Interviewer: The target is the lysozyme inhibitor LprI N-terminal domain-containing protein from Solirubrobacter.

Target sequence: MRWCALVLGLIVVGCGGPDREAFVREANTACRDRAAGQEALGALPTDELLDASTKLYEQELARLKALEPPEKDRAAHARWVRANAEVVEAWRRYAADADSRAARERVLVRFDRAAELAGELGLSQCDG

Starting nanobody, numbered sequentially along the chain: EVQLVESGGGLVQAGGSLRLSCVASGIDIRFNPMAWYRQPPGNERDWVATILIGITEYADSVKGRFTVSRDNAKNTLYLQMNSLEPEDTATYYCWDGDDDIWGQGTLVTVSS

Backbone model:
């Protein structure tokens, strides 16, 4: 949704698409919901826990793709979404073989990159 | 060289709490599966808890009372032990699952 604001007494041309505050709020909510979902899984056996977590990361990614960033953040949002897609892929490999050190390292590298990009966007619930 | 050094053990009354630490060097504990084991006097070493990326697991005997965690900045693994029972008396060991390295152990004695 796009809207423009006209302020009486001042002419403000600030029409750049969706509201940044809404973008940040919705992004942070998606990340918070994923983290809360993981915590709610409790003490499942490892295989079931990793599989359920995979679904949570997939659901998060779908929500991140659906966000409407302001025009100025469009490129950064696209990079962040791509980084999160890489997290999902790395997580799937880790979930399939948690004993693989290479899979664990790949997941952590991808988490770090996605967190860095979230930080550049100001997304405090997604950058850690 | 990989080294694990446990600390924080001691004498505590039943119902009390202790926090054990395992300081690691030569590895980055983010990457390795890490675990706590304990060996009661005169008995075999028993698994207590494991921490992995996105996973913590606990032995049934300690679930709800013990919490494993880590501080990546300090490269340190923790075991928070609450509601201690005399049956928790043991030497507690930190274990690095990738390198199969153990610390020296720290003794916990729980008195009635």
């Amino acid at each position: 949704m796009r809207w423009c604001a006209l302020v009486l007494g001042l002419i403000v041309v600030g029409c750049g698409g969706p509201d940044r505050e809404a973008f940040v709020r919705e992004a942070n909510t998606a990340c918070r919901d994923r983290a809360a979902g993981q915590e709610a899984l409790g003490a499942l056996p490892t295989d079931e826990l990793l599989d359920a977590s995979t679904k949570l990361y997939e659901q998060e990614l779908a929500r991140l793709k659906a966000l409407e960033p302001p025009e100025k953040d469009r490129a950064a949002h696209a990079r962040w979404v791509r980084a999160n897609a890489e997290v999902v892929e790395a997580w799937r490999r880790y979930a399939a073989d948690a004993d693989s050190r290479a899979a664990r390292e790949r997941v952590l590298v991808r988490f770090d990159r996605a967190a860095e990009l979230a930080g550049e966007l100001g997304l405090s619930q997604c950058d850690g | 060289e990989v080294q694990l050094v446990e600390s924080g053990g001691g004498l505590v009354q039943a119902g009390g709490s202790l926090r054990l630490s395992c300081v690691a060097s030569g590895i980055d504990i983010r990457f390795n599966p890490m675990a706590w084991y304990r060996q009661p006097p005169g008995n075999e070493r028993d698994w207590v808890a494991t921490i992995l990326i996105g996973i913590t697991e606990y032995a049934d005997s300690v679930k709800g009372r013990f919490t494993v965690s880590r501080d990546n900045a300090k490269n340190t693994l923790y075991l928070q032990m609450n509601s201690l029972e005399p049956e928790d008396t043991a030497t507690y060991y930190c274990w690095d699952g990738d390198d199969d390295i153990w610390g020296q152990g720290t003794l916990v004695t729980v008195s009635s």

All structures here are computed, as is every verdict on whether a swap helps binding, harms it or leaves it unchanged.

What does R30V do?

Designer: It is predicted to weaken binding sharply. Arg30, in the binder's CDR1, forms a salt bridge with the target's Asp112. Valine is short and uncharged, and the mutant has no reliable docking arrangement, which suggests that this charge pair helps anchor the loop.

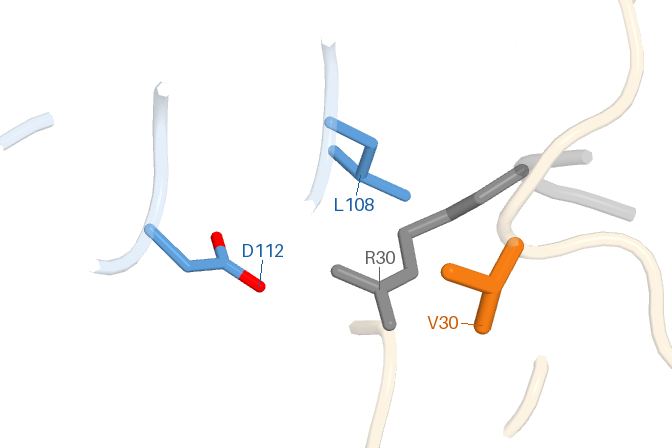
R30V near the target's Leu108 and Asp112, with the old side chain gray, the new one orange and target residues blue. Dashes in these pictures mark polar contacts in a single prediction; the description keeps to bonds found in a majority of the models.

Interviewer: How about F31Q/I53T?

Designer: That ranks far worse, and its placement is uncertain. In the baseline, Phe31 of CDR1 lies against the target's Glu105 and Leu108, while Ile53 of CDR2 touches the target's Tyr94, Arg104 and Leu108. Both swaps put polar groups on a partly greasy surface, though their effects can't be separated.

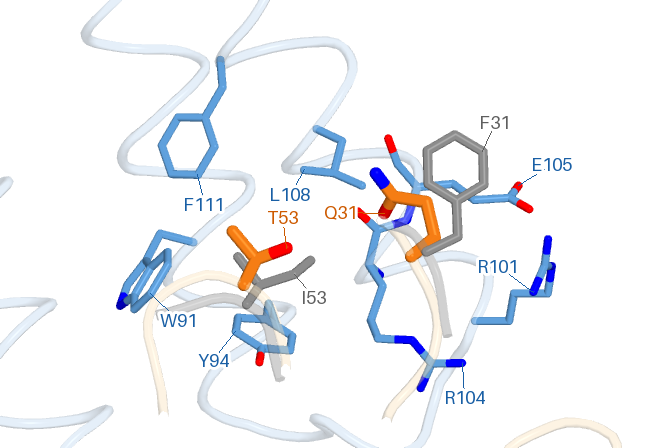
F31Q/I53T laid onto the baseline's pose, near the target's Tyr94, Arg104, Glu105 and Leu108.

Interviewer: And N32D/I55T?

Designer: The modelled interaction gets much weaker, with no dependable pose. The binder's Asn32 hydrogen-bonds to the target's Arg101, and its Ile55 rests on the target's Leu49 and Leu50. Aspartate might seem a natural partner for arginine, while threonine offers leucines less hydrophobic surface, but either swap could be responsible.

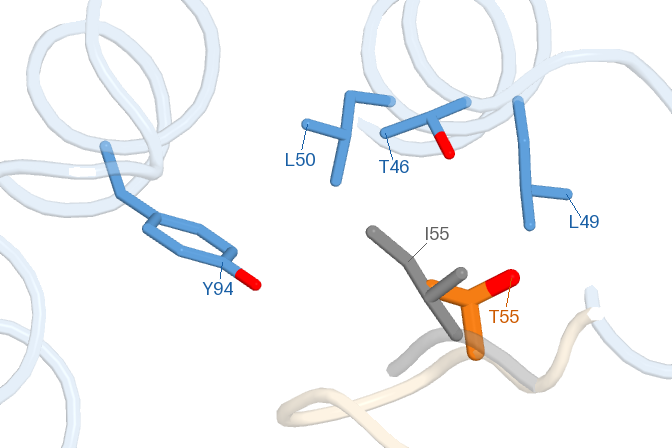
I55T laid onto the baseline's pose, beside the target's Thr46, Leu49, Leu50 and Tyr94.

Interviewer: What happens with F31S?

Designer: It is predicted to impair binding severely, leaving the complex poorly defined. Serine could in principle keep Phe31's backbone hydrogen bond to the target's Arg104, but it can't cover Glu105 and Leu108 as the ring does. The position seems to need side-chain bulk.

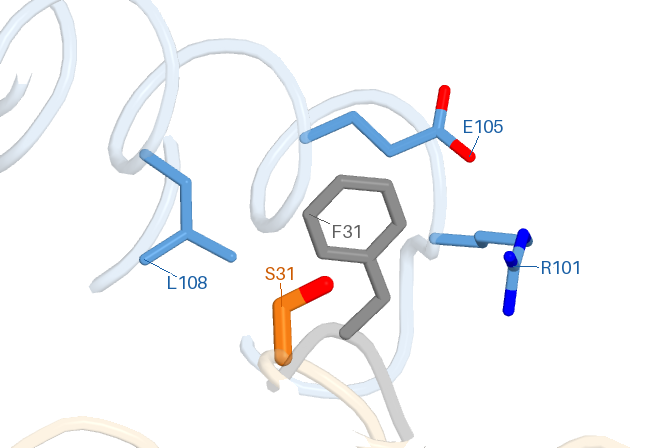
F31S laid onto the baseline's pose, with the target's Arg101, Glu105 and Leu108.

Interviewer: What about F31L/G54N?

Designer: This mutant ranks better and becomes the baseline. The binder's Leu31 keeps the backbone bond and fits against the target's Arg101, Arg104, Glu105 and Leu108. In CDR2, Gly54 only grazed the target's Leu49 and Trp91, whereas Asn54 reaches its Gln38 and hydrogen-bonds to its Tyr57.

There are losses too: the binder's Pro33 eases away from Arg104, and Ile53 gives up a backbone bond to the target's Tyr94. Broader packing and the new polar contact may outweigh these, but neither swap can take the credit alone.

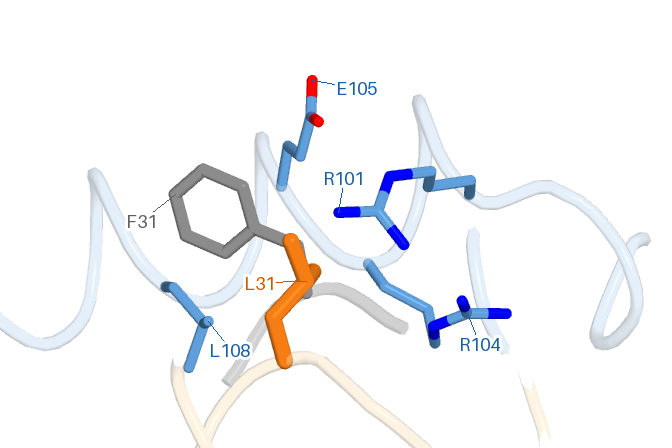
F31L among the target's Arg101, Arg104, Glu105 and Leu108.

Interviewer: What does I55L do?

Designer: Predicted binding is essentially unchanged, so Ile55 stays. Both isomers touch the target's Leu49, Leu50 and Trp91, and in this setting the patch seems indifferent to where the side chain branches.

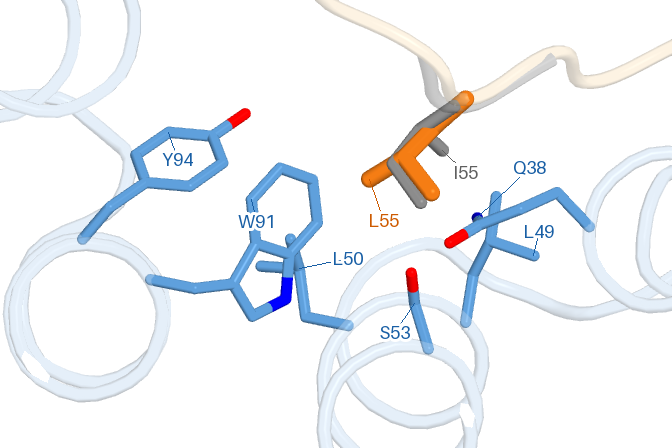
I55L beside the target's Leu49, Leu50 and Trp91.

Interviewer: And P33I/I53S?

Designer: It ranks far worse and yields no trustworthy pose. The binder's Ile53 nestles among the target's Trp91, Tyr94, Arg104, Leu108 and Phe111, a largely hydrophobic pocket that serine would leave underfilled. Pro33 makes little contact, but replacing its rigid ring could reshape CDR1, so both swaps are suspects.

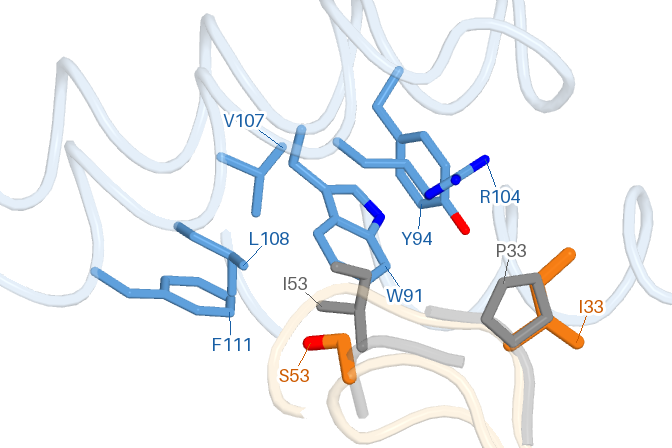
P33I/I53S laid onto the baseline's pose, near the target's Trp91, Tyr94, Arg104, Leu108 and Phe111.

Interviewer: How does R30Y/L31H fare?

Designer: The mutant is predicted to bind more weakly. The binder's Tyr30 trades the salt bridge with the target's Asp112 for a hydrogen bond. His31 adds a hydrogen bond to the target's Glu105 but loses leucine's packing against Arg101 and Arg104, and several contacts around CDR2 shift. The new bonds apparently don't repay the lost charge pair and packing.

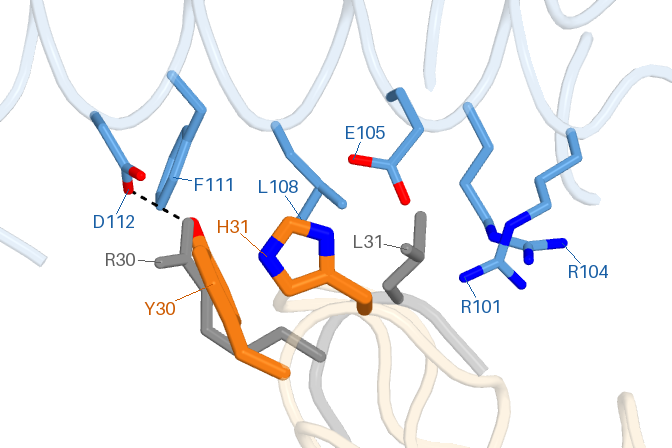
R30Y/L31H with the target's Arg101, Arg104, Glu105, Leu108 and Asp112.

Interviewer: What about Y58V?

Designer: It ranks about level, and the baseline stands. Tyr58 in CDR2 only brushes the target's loop at Gly42 and Ala43, and valine makes no lasting contact. The binder's Asn54 also slips off the target's Gln38, at no evident cost. Position 58 looks peripheral.

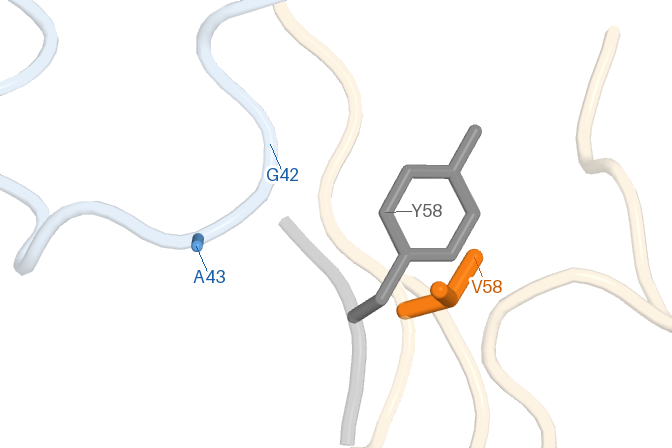
Y58V near the target's Gly42 and Ala43.

Interviewer: And D98E?

Designer: The modelled interaction holds steady, so Asp98 remains. This CDR3 residue forms salt bridges with the target's Arg101 and Arg104, and glutamate preserves them. The long, flexible arginines can presumably accommodate its extra length.

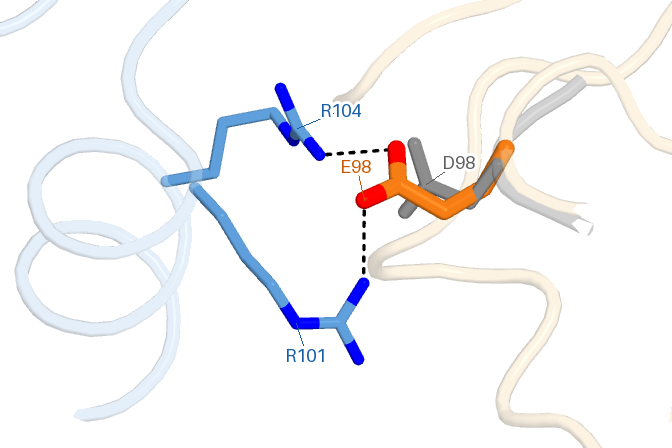
D98E facing the target's Arg101 and Arg104.

Interviewer: What comes of I53L?

Designer: It is predicted to strengthen binding, and it joins the baseline. The binder's Leu53 keeps the contacts with the target's Trp91, Tyr94, Arg104 and Leu108, and exchanges Phe111 for Val107. Leucine is just as hydrophobic but branches farther from the backbone, so the gain is probably a matter of shape.

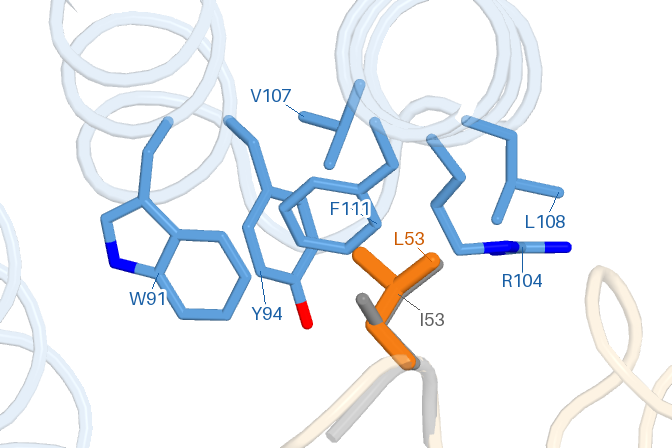
I53L among the target's Trp91, Tyr94, Arg104, Val107, Leu108 and Phe111.

Interviewer: How about P33D?

Designer: That is predicted to weaken binding drastically, and no convincing pose emerges. The binder's Pro33 has only a glancing contact with the target's Arg104, so contacts don't explain the drop. Proline may hold CDR1 in shape, or a charge may be unwelcome here, even near an arginine.

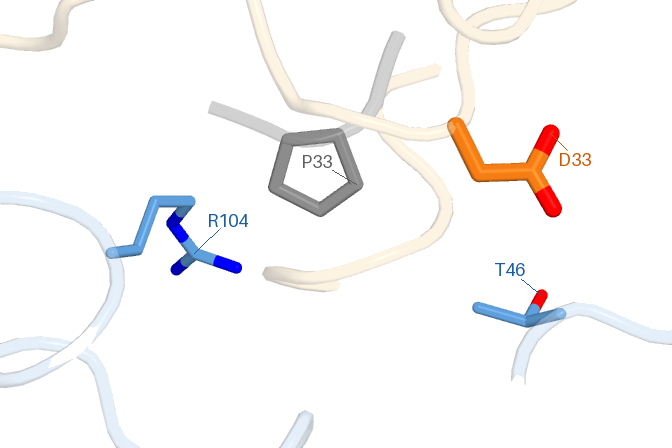
P33D with the target's Thr46 and Arg104.

Interviewer: What does E57Q do?

Designer: The modelled interaction gets stronger, and the swap is carried forward. Glu57 in CDR2 hydrogen-bonded to the target's Thr46 and leaned on Thr46 and Leu49. Gln57 instead bonds to the backbone of Gly42 and lies against Ala43 and Leu49. Its amide can donate a hydrogen bond, as a carboxylate cannot, which may suit this loop's backbone carbonyls.

Elsewhere, the binder's Asn54 gains a hydrogen bond to Gln38 and Pro33 settles on Arg104, while Leu52 leaves Arg104 and Ile55 leaves Leu50.

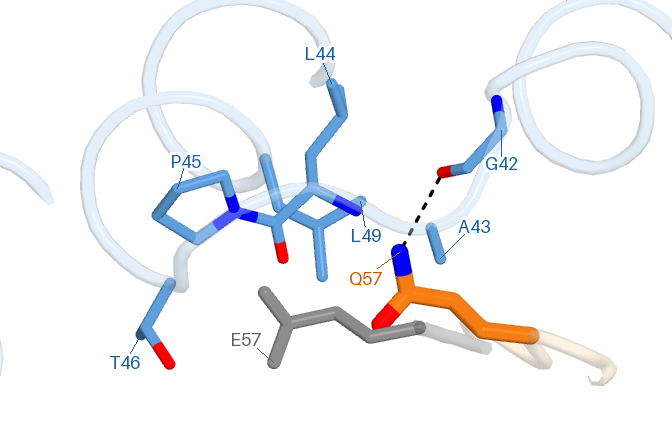
E57Q beside the target's Gly42, Ala43, Thr46 and Leu49.

Interviewer: And R30F/D98E?

Designer: The pair ranks worse. The binder's Phe30 has no salt bridge to the target's Asp112 and hardly reaches Leu108, while Glu98 still pairs with Arg101 and Arg104. Since D98E alone was neutral in an earlier baseline, losing Arg30 is the likelier cause.

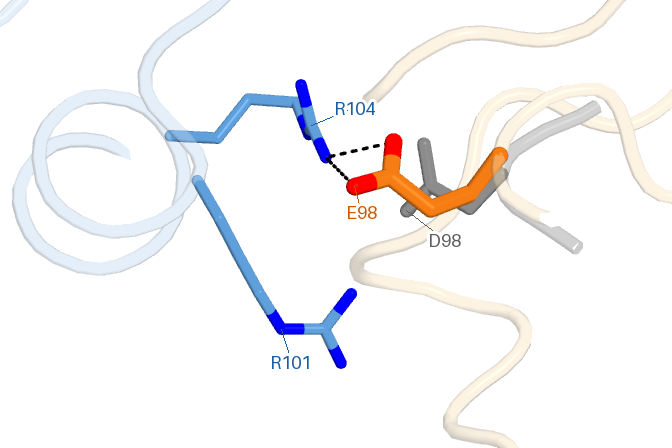
D98E alongside the target's Arg101 and Arg104.

Interviewer: What about D98N?

Designer: This mutant is predicted to bind far more weakly. Asparagine is close to aspartate in size but uncharged, and the salt bridges to the target's Arg101 and Arg104 vanish. The binder's Pro33 and Leu53 also lose their packing on Arg104, and Asn54 its bond to Gln38. With glutamate tolerated, negative charge appears to be what counts here.

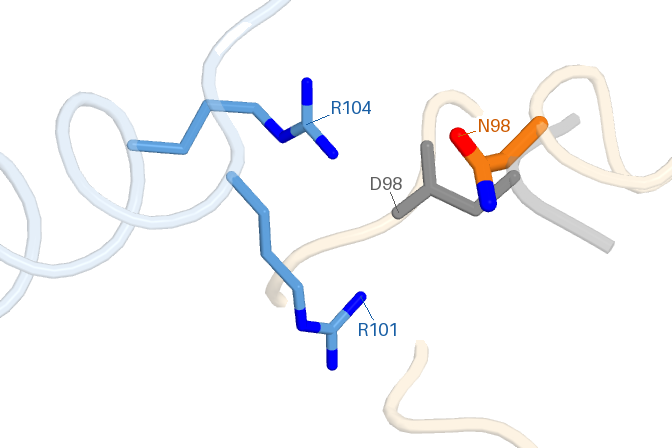
D98N near the target's Arg101 and Arg104.

Interviewer: How does R30Y/I55V do?

Designer: It is predicted to impair binding. The binder's Tyr30 keeps contact with the target's Leu108 but no longer engages Asp112. Val55 touches the target's Leu49 and Trp91 just as isoleucine did. The missing salt bridge is the clearer loss, though the smaller valine may contribute.

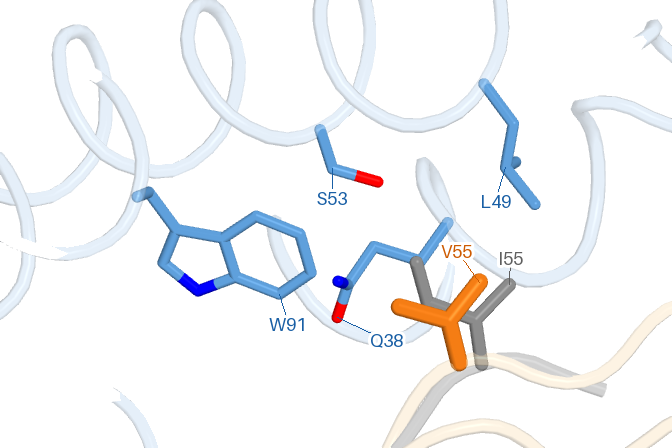
I55V with the target's Gln38, Leu49, Ser53 and Trp91.

Interviewer: And Q57K?

Designer: It ranks much the same, so Gln57 is kept. The binder's Lys57 hydrogen-bonds to the backbone of the target's Gly42 and Leu44 but gives up packing on Ala43 and Leu49. That fits the idea that this loop welcomes a hydrogen-bond donor, whether neutral or positive.

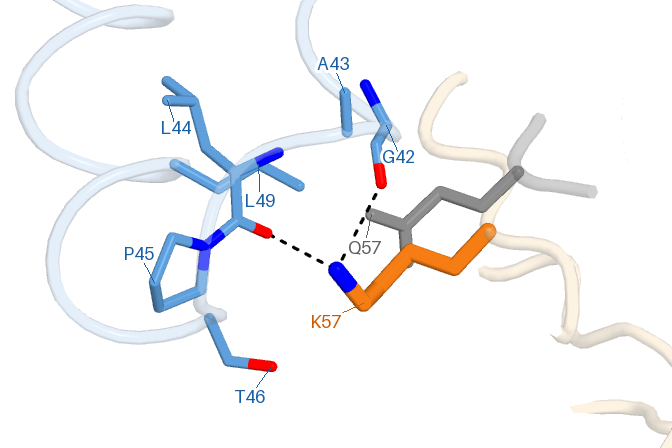
Q57K beside the target's Gly42, Ala43, Leu44 and Leu49.

Interviewer: What does I55L do in the present baseline?

Designer: Here it is predicted to improve binding, and it is adopted. The binder's Ile55 touches the target's Leu49 and Trp91, and leucine adds Gln38 and Ser53. The same swap was neutral before I53L and E57Q, so those neighbors may have repositioned CDR2 enough for leucine's shape to matter.

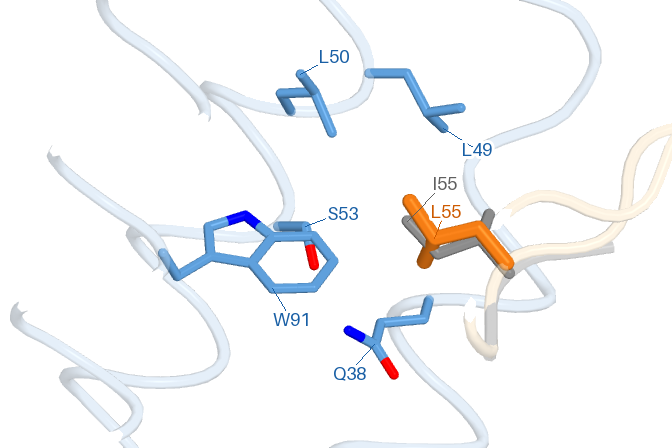
I55L among the target's Gln38, Leu49, Ser53 and Trp91.

Interviewer: What about R30W?

Designer: The modelled interaction gets weaker, and Arg30 stays. The binder's Trp30 lies against the target's Leu108 and Phe111, and Gln57 picks up a bond to the Gly42 backbone, but the salt bridge to Asp112 is gone. Even a large aromatic surface seems a poor substitute for that charge pair.

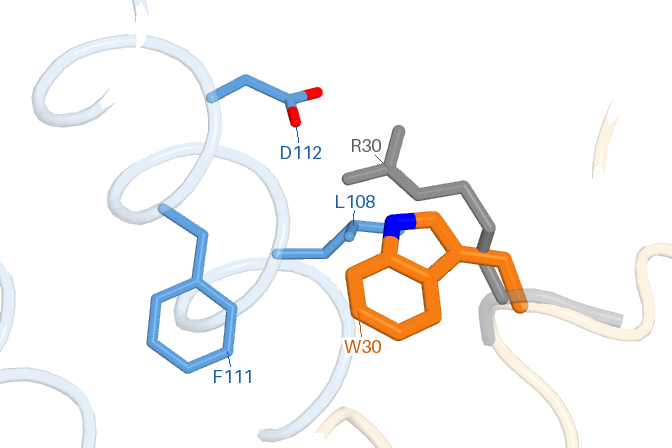
R30W near the target's Leu108, Phe111 and Asp112.

Interviewer: Which design is best overall?

Designer: The one carrying F31L/I53L/G54N/I55L/E57Q. It ranks far better than the start, and its interface is predicted with confidence.

Its sequence is: EVQLVESGGGLVQAGGSLRLSCVASGIDIRLNPMAWYRQPPGNERDWVATILLNLTQYADSVKGRFTVSRDNAKNTLYLQMNSLEPEDTATYYCWDGDDDIWGQGTLVTVSS

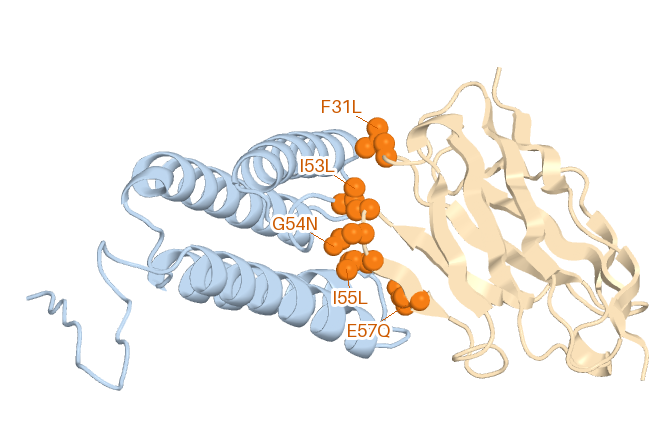
The whole final complex, with the target pale blue, the binder pale orange and side chains that differ from the start as orange spheres.

Interviewer: What does this target want from a binder?

Designer: The predictions favor charge pairs alongside well-fitted hydrophobic side chains. On the binder, that means arginine at 30 for the target's Asp112, and aspartate or glutamate at 98 for its Arg101 and Arg104.

They favor leucine at 31 against the target's helix from Arg101 to Leu108, at 53 in the pocket by Trp91, Tyr94 and Val107, and at 55 against Leu49 and Trp91. Asn54, which arrived together with Leu31, supplies hydrogen bonds to the target's Gln38 and Tyr57. Position 57 does best with a donor, glutamine or lysine, for the backbone of the target's Gly42 to Leu44 loop. The binder's Asn32 and Pro33 are best left in place, while 58 tolerates valine.

The predictions argue against removing the charge at 30 or 98, or putting serine at 31 or aspartate at 33. Small polar residues at 53 and 55 also look risky, although they appear only in paired swaps.